# Side-chain replacements in a minibinder against histone deacetylase 6

The target comes from histone deacetylase 6, an enzyme that deacetylates tubulin. Its site combines exposed aromatic side chains with several acidic ones, mostly on strands and loops.

Target sequence: MAKCDHSEAVQPVPESGVNVSASCEDCGNMDENWVCLHCYKTLCGRFAKEHMLQHSSAAGHQVVLSAADLSTWCYGCDSYVDNDKTQAAKDSAHASKFGN

Starting minibinder, 80 residues: QSEIEKLVDIYVDYVVRRARKYGIDDFDEKEIRKAIEESVKKGKYNEVRTVEASRGSEKYELIFVIESNGMLGFNAKKLQ

In silico complex, binder last:
Amino acid sequence: MAKCDHSEAVQPVPESGVNVSASCEDCGNMDENWVCLHCYKTLCGRFAKEHMLQHSSAAGHQVVLSAADLSTWCYGCDSYVDNDKTQAAKDSAHASKFGN
Amino acid sequence: QSEIEKLVDIYVDYVVRRARKYGIDDFDEKEIRKAIEESVKKGKYNEVRTVEASRGSEKYELIFVIESNGMLGFNAKKLQ
């Protein structure tokens, strides 16, 4: 996995947990969305309307979690990242998706 | 057929299905399998793999990682 300084901006998981079932907040896309690990918005990926990429560019939030496979991606590094800063979000998302 | 080969088959099918869902259907499945075997058979988890693909005239990189917990992260990047 890439070294990622952007992971320092990852924020604590909300009390409600990571929601892996939400639709894209901007267009309603339901499939293969991402969750921003700074503000926890759910927005679609490149194979829909790319609202998460647009959000990253506009807000400067770089690290996102896939609701489809629970991996974490950094737009700034243009690669997957996995480190101590992303772990809580990945654990919360796993519990949400699989109930444990 | 060994349990490892079954696992490799599952991951290959998953990557192929994810790519085809978005119309990226021109790729060499043997290259996908080879990349997955590096992770699974050689124990090289958490290493990013890339395989070239196309959607018509549009070139893509299929990008995936098999994590040590068994999950597979998938993404694709359009090339110029």

All structures and binding effects here are computed, and none of these binders has been made or assayed.

In the starting model, helix 1 of the binder faces target D31, E32, F47 and D69. Strand 2 rests on target M1, W73 and Y80, and strand 3 makes backbone hydrogen bonds with target R46, D69 and Y80. Each round modifies the baseline, meaning the best design so far, and is compared with it. Residues belong to the binder unless marked as the target's.

## Round 1: F64M/K77L

F64 in strand 2 grazes target Y80, while K77 in strand 3 forms a salt bridge with target D78. Together, the replacements are predicted to impair binding. M64 has no stable contact, and L77 lies against target W73 and D78. Nonpolar contact may be a poor exchange for the salt bridge, though F64M could share the blame. The starting design remains the baseline.

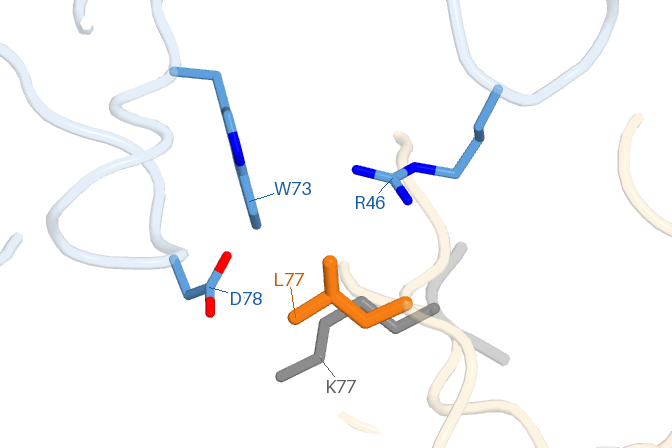
K77L with target R46, W73 and D78, showing the old side chain in gray, the new one in orange and target residues in blue. Dashes in these pictures mark polar contacts in a single prediction; some don't hold up in repeat predictions, and the text doesn't count them.

## Round 2: N75A

N75, in strand 3, has a backbone hydrogen bond with target Y80. Alanine is expected to hurt binding greatly, and the variant cannot be placed reliably on the target. Since alanine keeps the backbone groups, the asparagine side chain probably matters in its own right.

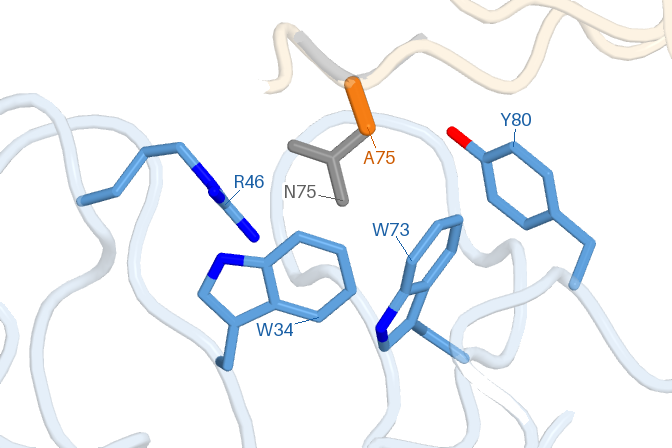
N75A overlaid on the baseline pose, with target W34, R46, W73 and Y80.

## Round 3: Y14F/K21R

In helix 1, Y14 brushes target A68 and D69, and K21 forms salt bridges with target D31 and E32. The pair is predicted to impair binding, and the modelled complex is uncertain. Either the missing hydroxyl or the bulkier charged group could be responsible.

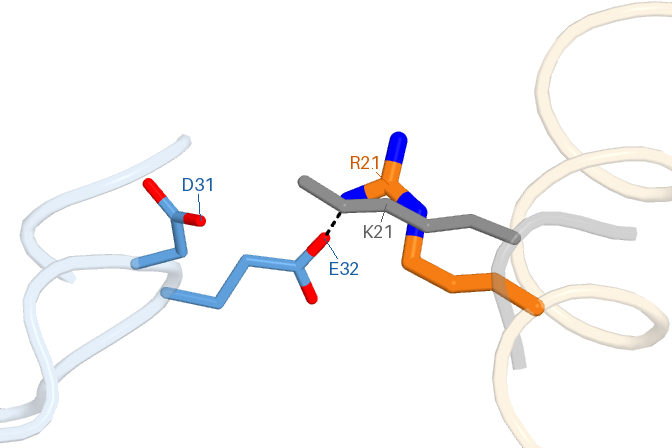
K21R with target D31 and E32.

## Round 4: G43L

G43 sits in a loop, with no lasting contact to the target. Leucine is predicted to leave binding essentially unchanged and is not retained. N75 now leans on target Y80, but L43 finds no partner, which may explain the tolerance.

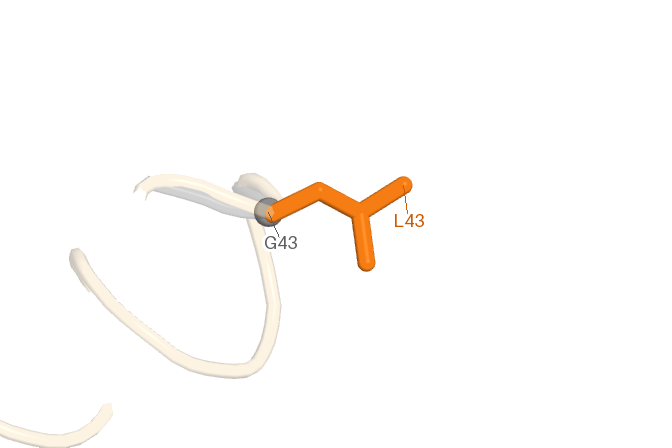
G43L, with no target residue near enough to draw.

## Round 5: K21A

This replacement removes the helix 1 lysine that pairs with target D31 and E32. It is expected to hurt binding severely. No dependable binding geometry emerges, but the loss of positive charge opposite an acidic loop is a plausible cause.

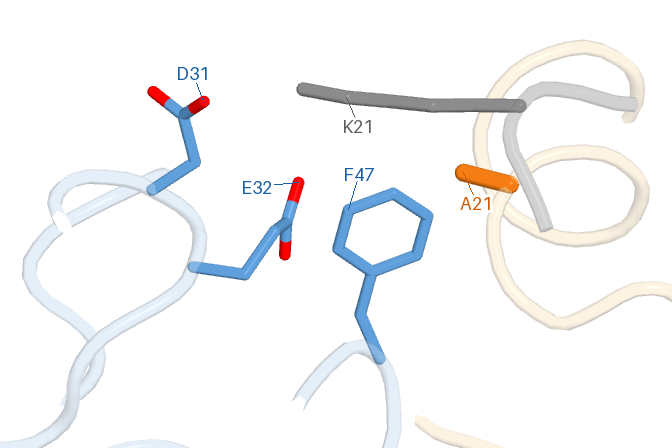
K21A with target D31, E32 and F47.

## Round 6: R18A/K21R

R18 forms salt bridges with target E32 and D69, one helical turn from K21 and its partners, target D31 and E32. Changing both is predicted to impair binding greatly and leaves the binder's placement unresolved. The penalty exceeds that of round 3, which shares K21R, suggesting a role for R18 without isolating it.

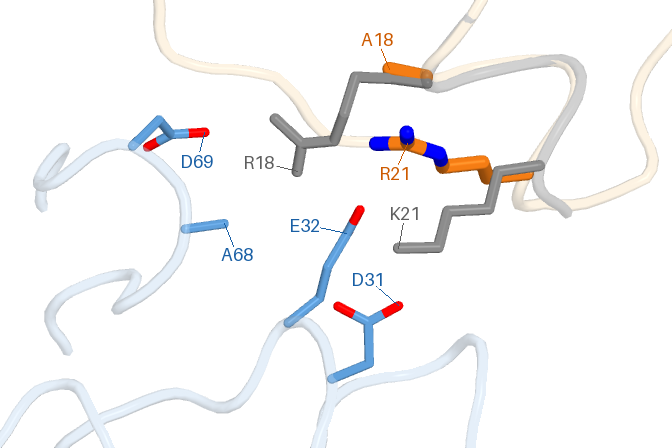
R18A/K21R overlaid on the baseline pose, with target D31, E32, A68 and D69.

## Round 7: Y22N

Y22, in helix 1, hydrogen-bonds to target E32 and lies against both that residue and target F47. Asparagine is predicted to improve binding, and Y22N enters the baseline.

N22 preserves these contacts with a smaller polar side chain. Elsewhere, E67 gains contact with target M1 and N75 with target W34, while R18 loses its packing against target E32 and K21 its salt bridge to target D31. Removing the ring may let the binder settle more favorably across the site.

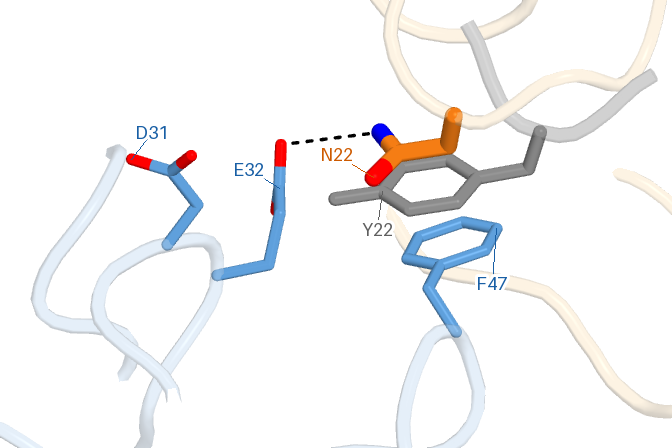
Y22N with target D31, E32 and F47.

## Round 8: N22E/N75Y

N22 contacts target E32 and F47, and N75 now touches target W34 as well as bonding to target Y80. The combination is expected to hurt binding badly. Its contacts cannot be assigned with confidence. Glutamate may repel target E32, and tyrosine may crowd the aromatic residues around position 75.

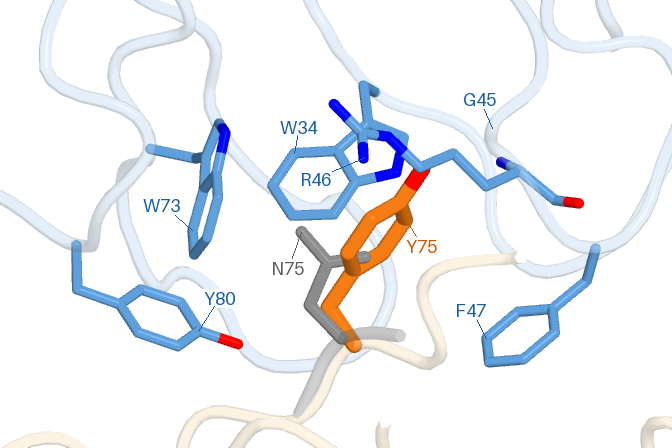
N75Y overlaid on the baseline pose, with target residues including W34, F47, W73 and Y80.

## Round 9: K77G

In this baseline, K77 lies along target R46 and D78 and pairs with the latter's charge. Glycine is predicted to impair binding sharply, and no reliable complex results. Deleting the side chain rules out the salt bridge and probably loosens strand 3.

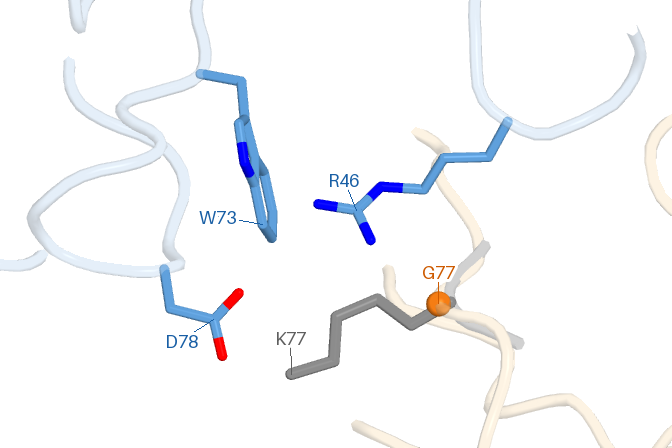
K77G with target R46, W73 and D78.

## Round 10: K21R/N75L

K21 now only skims target D31, whereas N75 engages target W34 and Y80. These replacements are expected to hurt binding greatly. The binder adopts a different pose, with R21 against target V20 and A68, hydrogen-bonded to the former's backbone, and L75 against target F47. The shift suggests that the original arrangement accommodates the pair poorly.

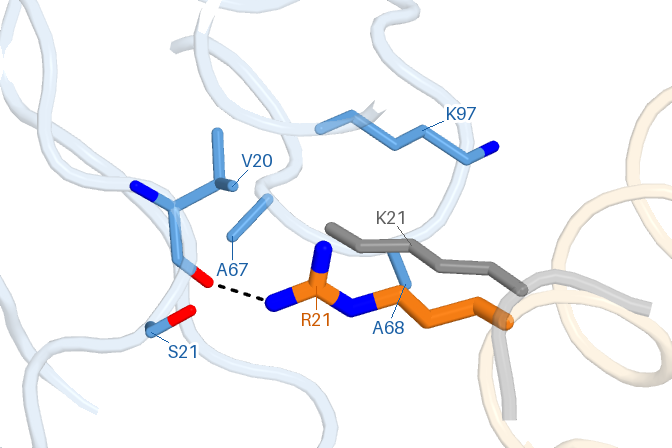
K21R with the baseline binder overlaid on the new pose, near target V20, S21, A67, A68 and K97.

## Round 11: L72G

L72, in strand 3, makes only marginal contact with target D69. Its replacement is predicted to impair binding severely. G72 keeps that faint contact, but neighboring G73 loses a backbone hydrogen bond to target Y80, and N22 no longer presses against target E32. Consecutive glycines may leave the strand too flexible to hold its alignment.

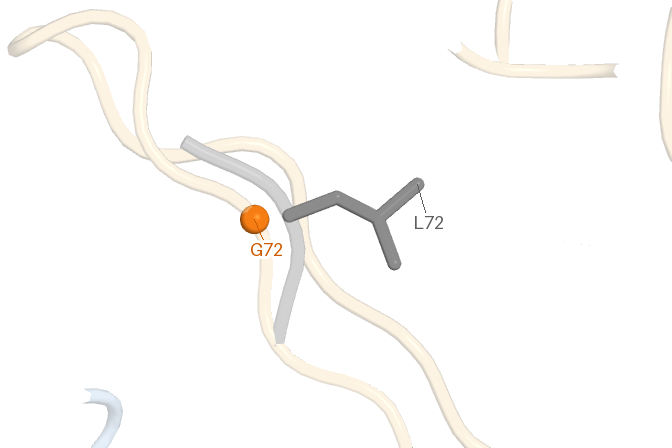
L72G, with no target residue within drawing range.

## Round 12: I24F/F74Y

Loop residue I24 and strand 3 residue F74 both rest on target F47, and F74 has backbone hydrogen bonds with target D69 and Y80. Enlarging both is expected to hurt binding. Their own contacts persist, K21 regains its salt bridge to target D31, and N75 reaches target W73 and Y80. However, the same G73 and N22 contacts disappear as in round 11, perhaps because extra bulk displaces the binder.

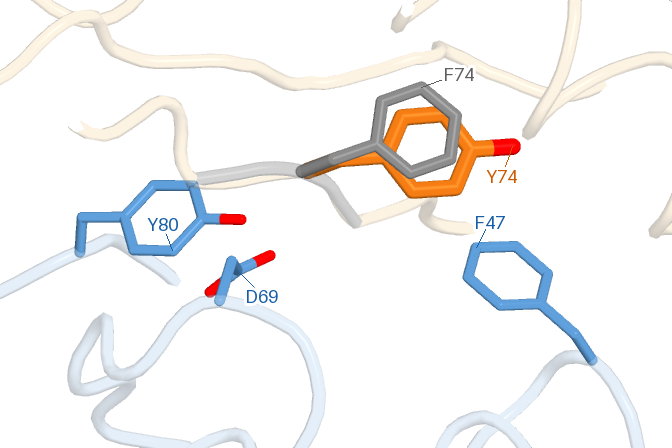
F74Y with target F47, D69 and Y80.

## Round 13: N75F

Phenylalanine replaces the asparagine beside target W34 and Y80. This change is predicted to impair binding greatly, with no trustworthy pose. Taken with N75A, it suggests that the position needs a compact polar group, which neither a methyl nor a ring supplies.

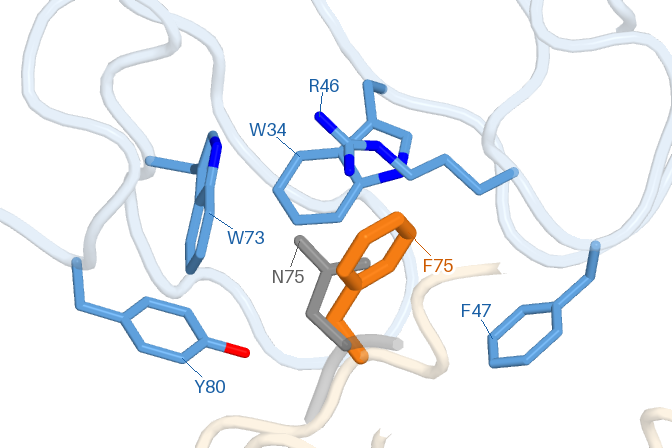
N75F overlaid on the baseline pose, with target W34, R46, F47, W73 and Y80.

## Round 14: V65I/L72K

V65 in strand 2 touches target M1 and Y80, while L72 grazes target D69. The double replacement is expected to hurt binding. Both positions keep their contacts and R55 gains a hydrogen bond to the backbone of target F47, but V48 and I63 lose contact with target Y80. Poorer coverage of that ring may explain the result.

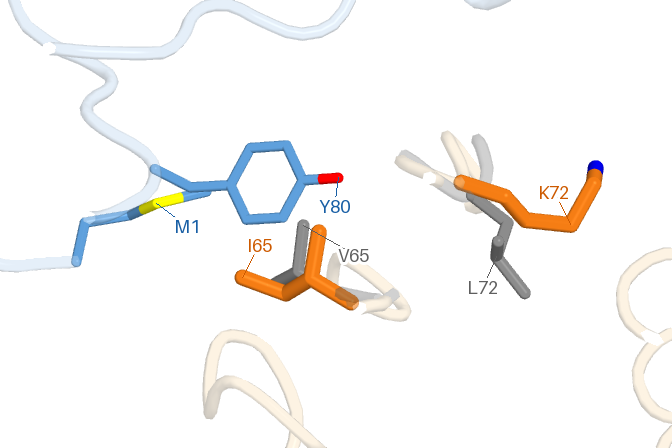
V65I/L72K with target M1 and Y80.

## Round 15: V65I/N75D

V65, against target M1 and Y80, changes here along with N75, beside target W34 and Y80. The pair is predicted to impair binding severely, and the binder's position is uncertain. Aspartate resembles asparagine in size, but its side chain cannot donate hydrogen bonds and its charge is costly to bury. That may be the problem, although V65I is also present.

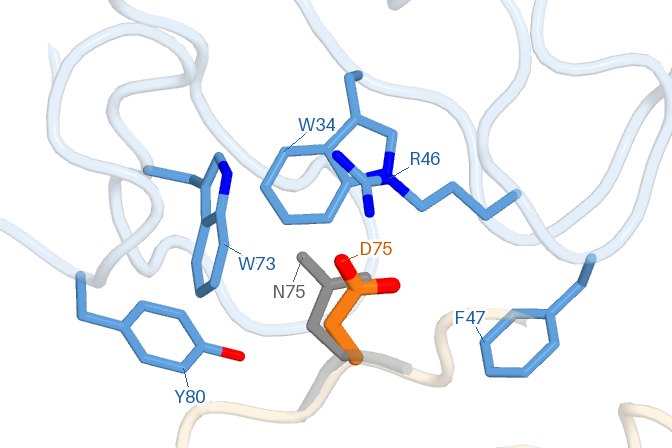
N75D overlaid on the baseline pose, with target W34, R46, F47, W73 and Y80.

## Round 16: V65I/K77R

V65 contacts target M1 and Y80, and K77 contacts target R46 and D78. These replacements are expected to help binding, and both join Y22N in the baseline.

I65 keeps valine's partners. R77 retains the salt bridge to target D78 and adds a hydrogen bond to its backbone, despite the like charge of target R46 nearby. Arginine's additional donors offer a plausible explanation, but neither replacement is examined alone.

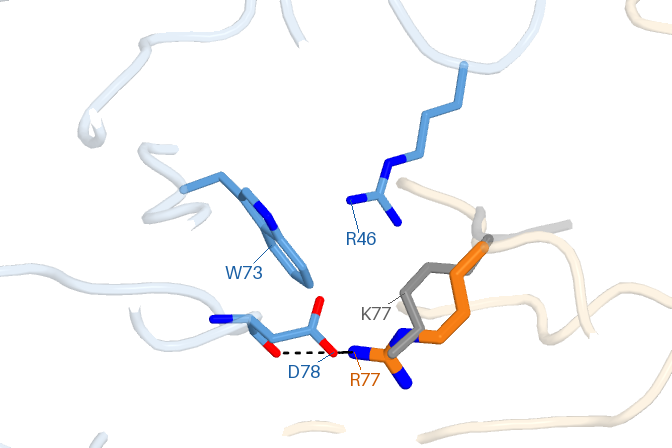
K77R with target R46, W73 and D78.

## Round 17: N46F/L72E

Loop residue N46 lightly touches target M1, as L72 does target D69. Replacing them is predicted to impair binding greatly. F46 has no stable partner, and E72 only brushes target D69 and S71. Binder E47 gains contacts with target S79 and Y80, but E67 loses its salt bridge to target K90 and G73 its hydrogen bond to target Y80. A new acid near target D69 may unsettle strand 3.

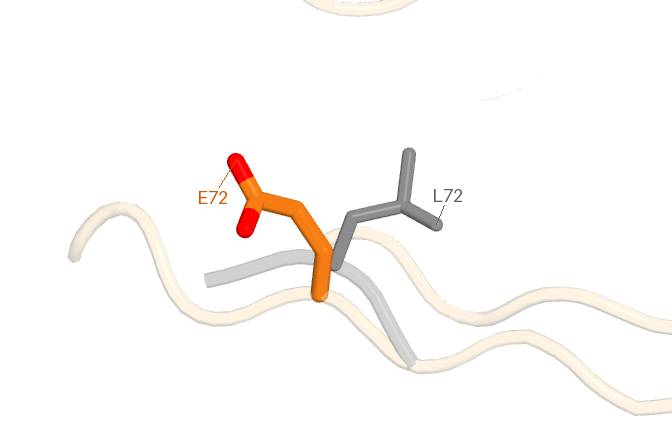
L72E, with no target residue close enough to show.

## Round 18: R55Q/M71A

R55 in strand 1 skims target F47, and M71 in strand 3 rests on target L70. Shortening both is expected to hurt binding. Neither new residue keeps a steady contact, so lost nonpolar packing at position 71 may contribute, as may the loss of the arginine.

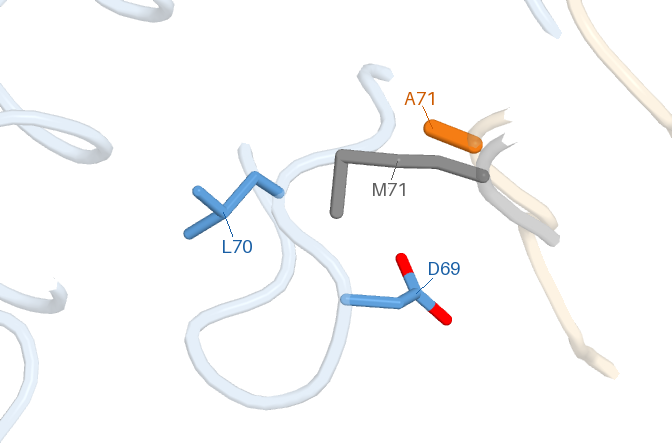
M71A with target D69 and L70.

## Round 19: K44E/F74L

K44 lies in a loop without a regular target partner. F74 touches target F47 and has backbone hydrogen bonds with target D69 and Y80. The pair is predicted to improve binding greatly and is carried forward.

E44 remains unengaged, and L74 preserves the contacts of F74. Elsewhere, L62 now meets target F47 and M71 meets target F98. A smaller residue at position 74 may allow a closer fit, consistent with round 12, but the charge reversal at position 44 could also contribute.

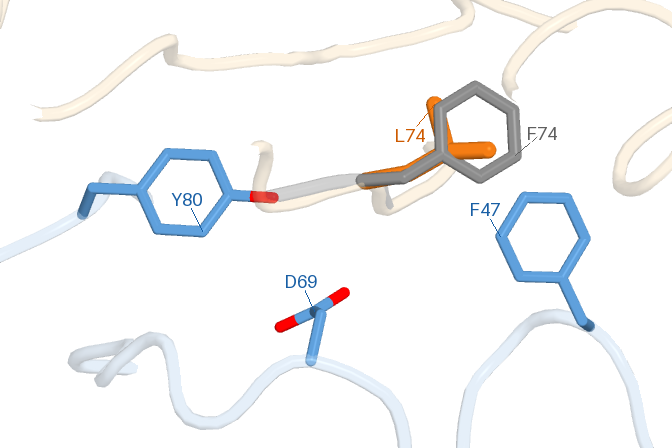
F74L with target F47, D69 and Y80.

## Final design: Y22N/K44E/V65I/F74L/K77R

The round 19 variant is the best overall. Together, its replacements are predicted to improve binding greatly over the start, and its interface is modelled with confidence.

Final sequence: QSEIEKLVDIYVDYVVRRARKNGIDDFDEKEIRKAIEESVKKGEYNEVRTVEASRGSEKYELIFIIESNGMLGLNARKLQ

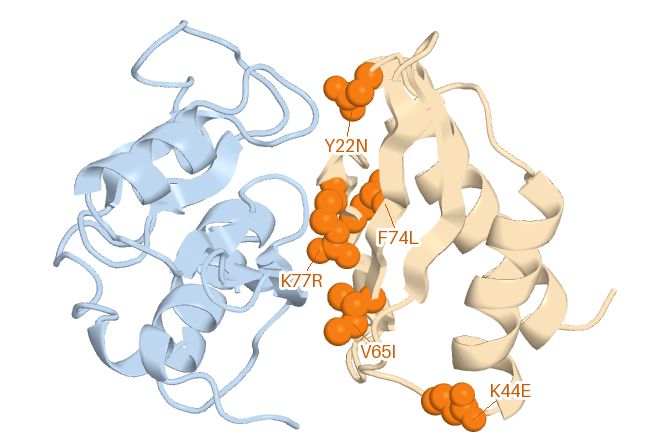
The final complex, with the target in pale blue, the binder in pale orange and side chains that differ from the start as orange spheres.

## What the target wants from a binder

The predictions favor a strand held by backbone hydrogen bonds, from positions 73–75 to target Y80 and from position 74 to target D69. Asparagine is preferred at position 75, against target W34 and W73. Variants with smaller, bulkier or acidic residues there all fare far worse, although only alanine and phenylalanine are examined alone.

Nonpolar side chains cover the target's aromatic residues in the final model. I24, L62 and L74 surround target F47, V48 and I65 meet target Y80, I63 meets target W73, and M71 meets target F98.

Around them, the models favor complementary charge: R18 for target E32 and D69, K21 for target D31, R77 for target D78, and E67 for target K90. At position 22, a small neutral amide suits target E32 better than tyrosine does.

The predictions argue against stripping the basic side chains from positions 21 and 77, and probably 18. They also disfavor glycine at position 72, where leucine appears to matter despite little direct contact. On the weaker evidence of paired replacements, they discourage charge at position 72, truncation of M71 and larger aromatic residues around target F47.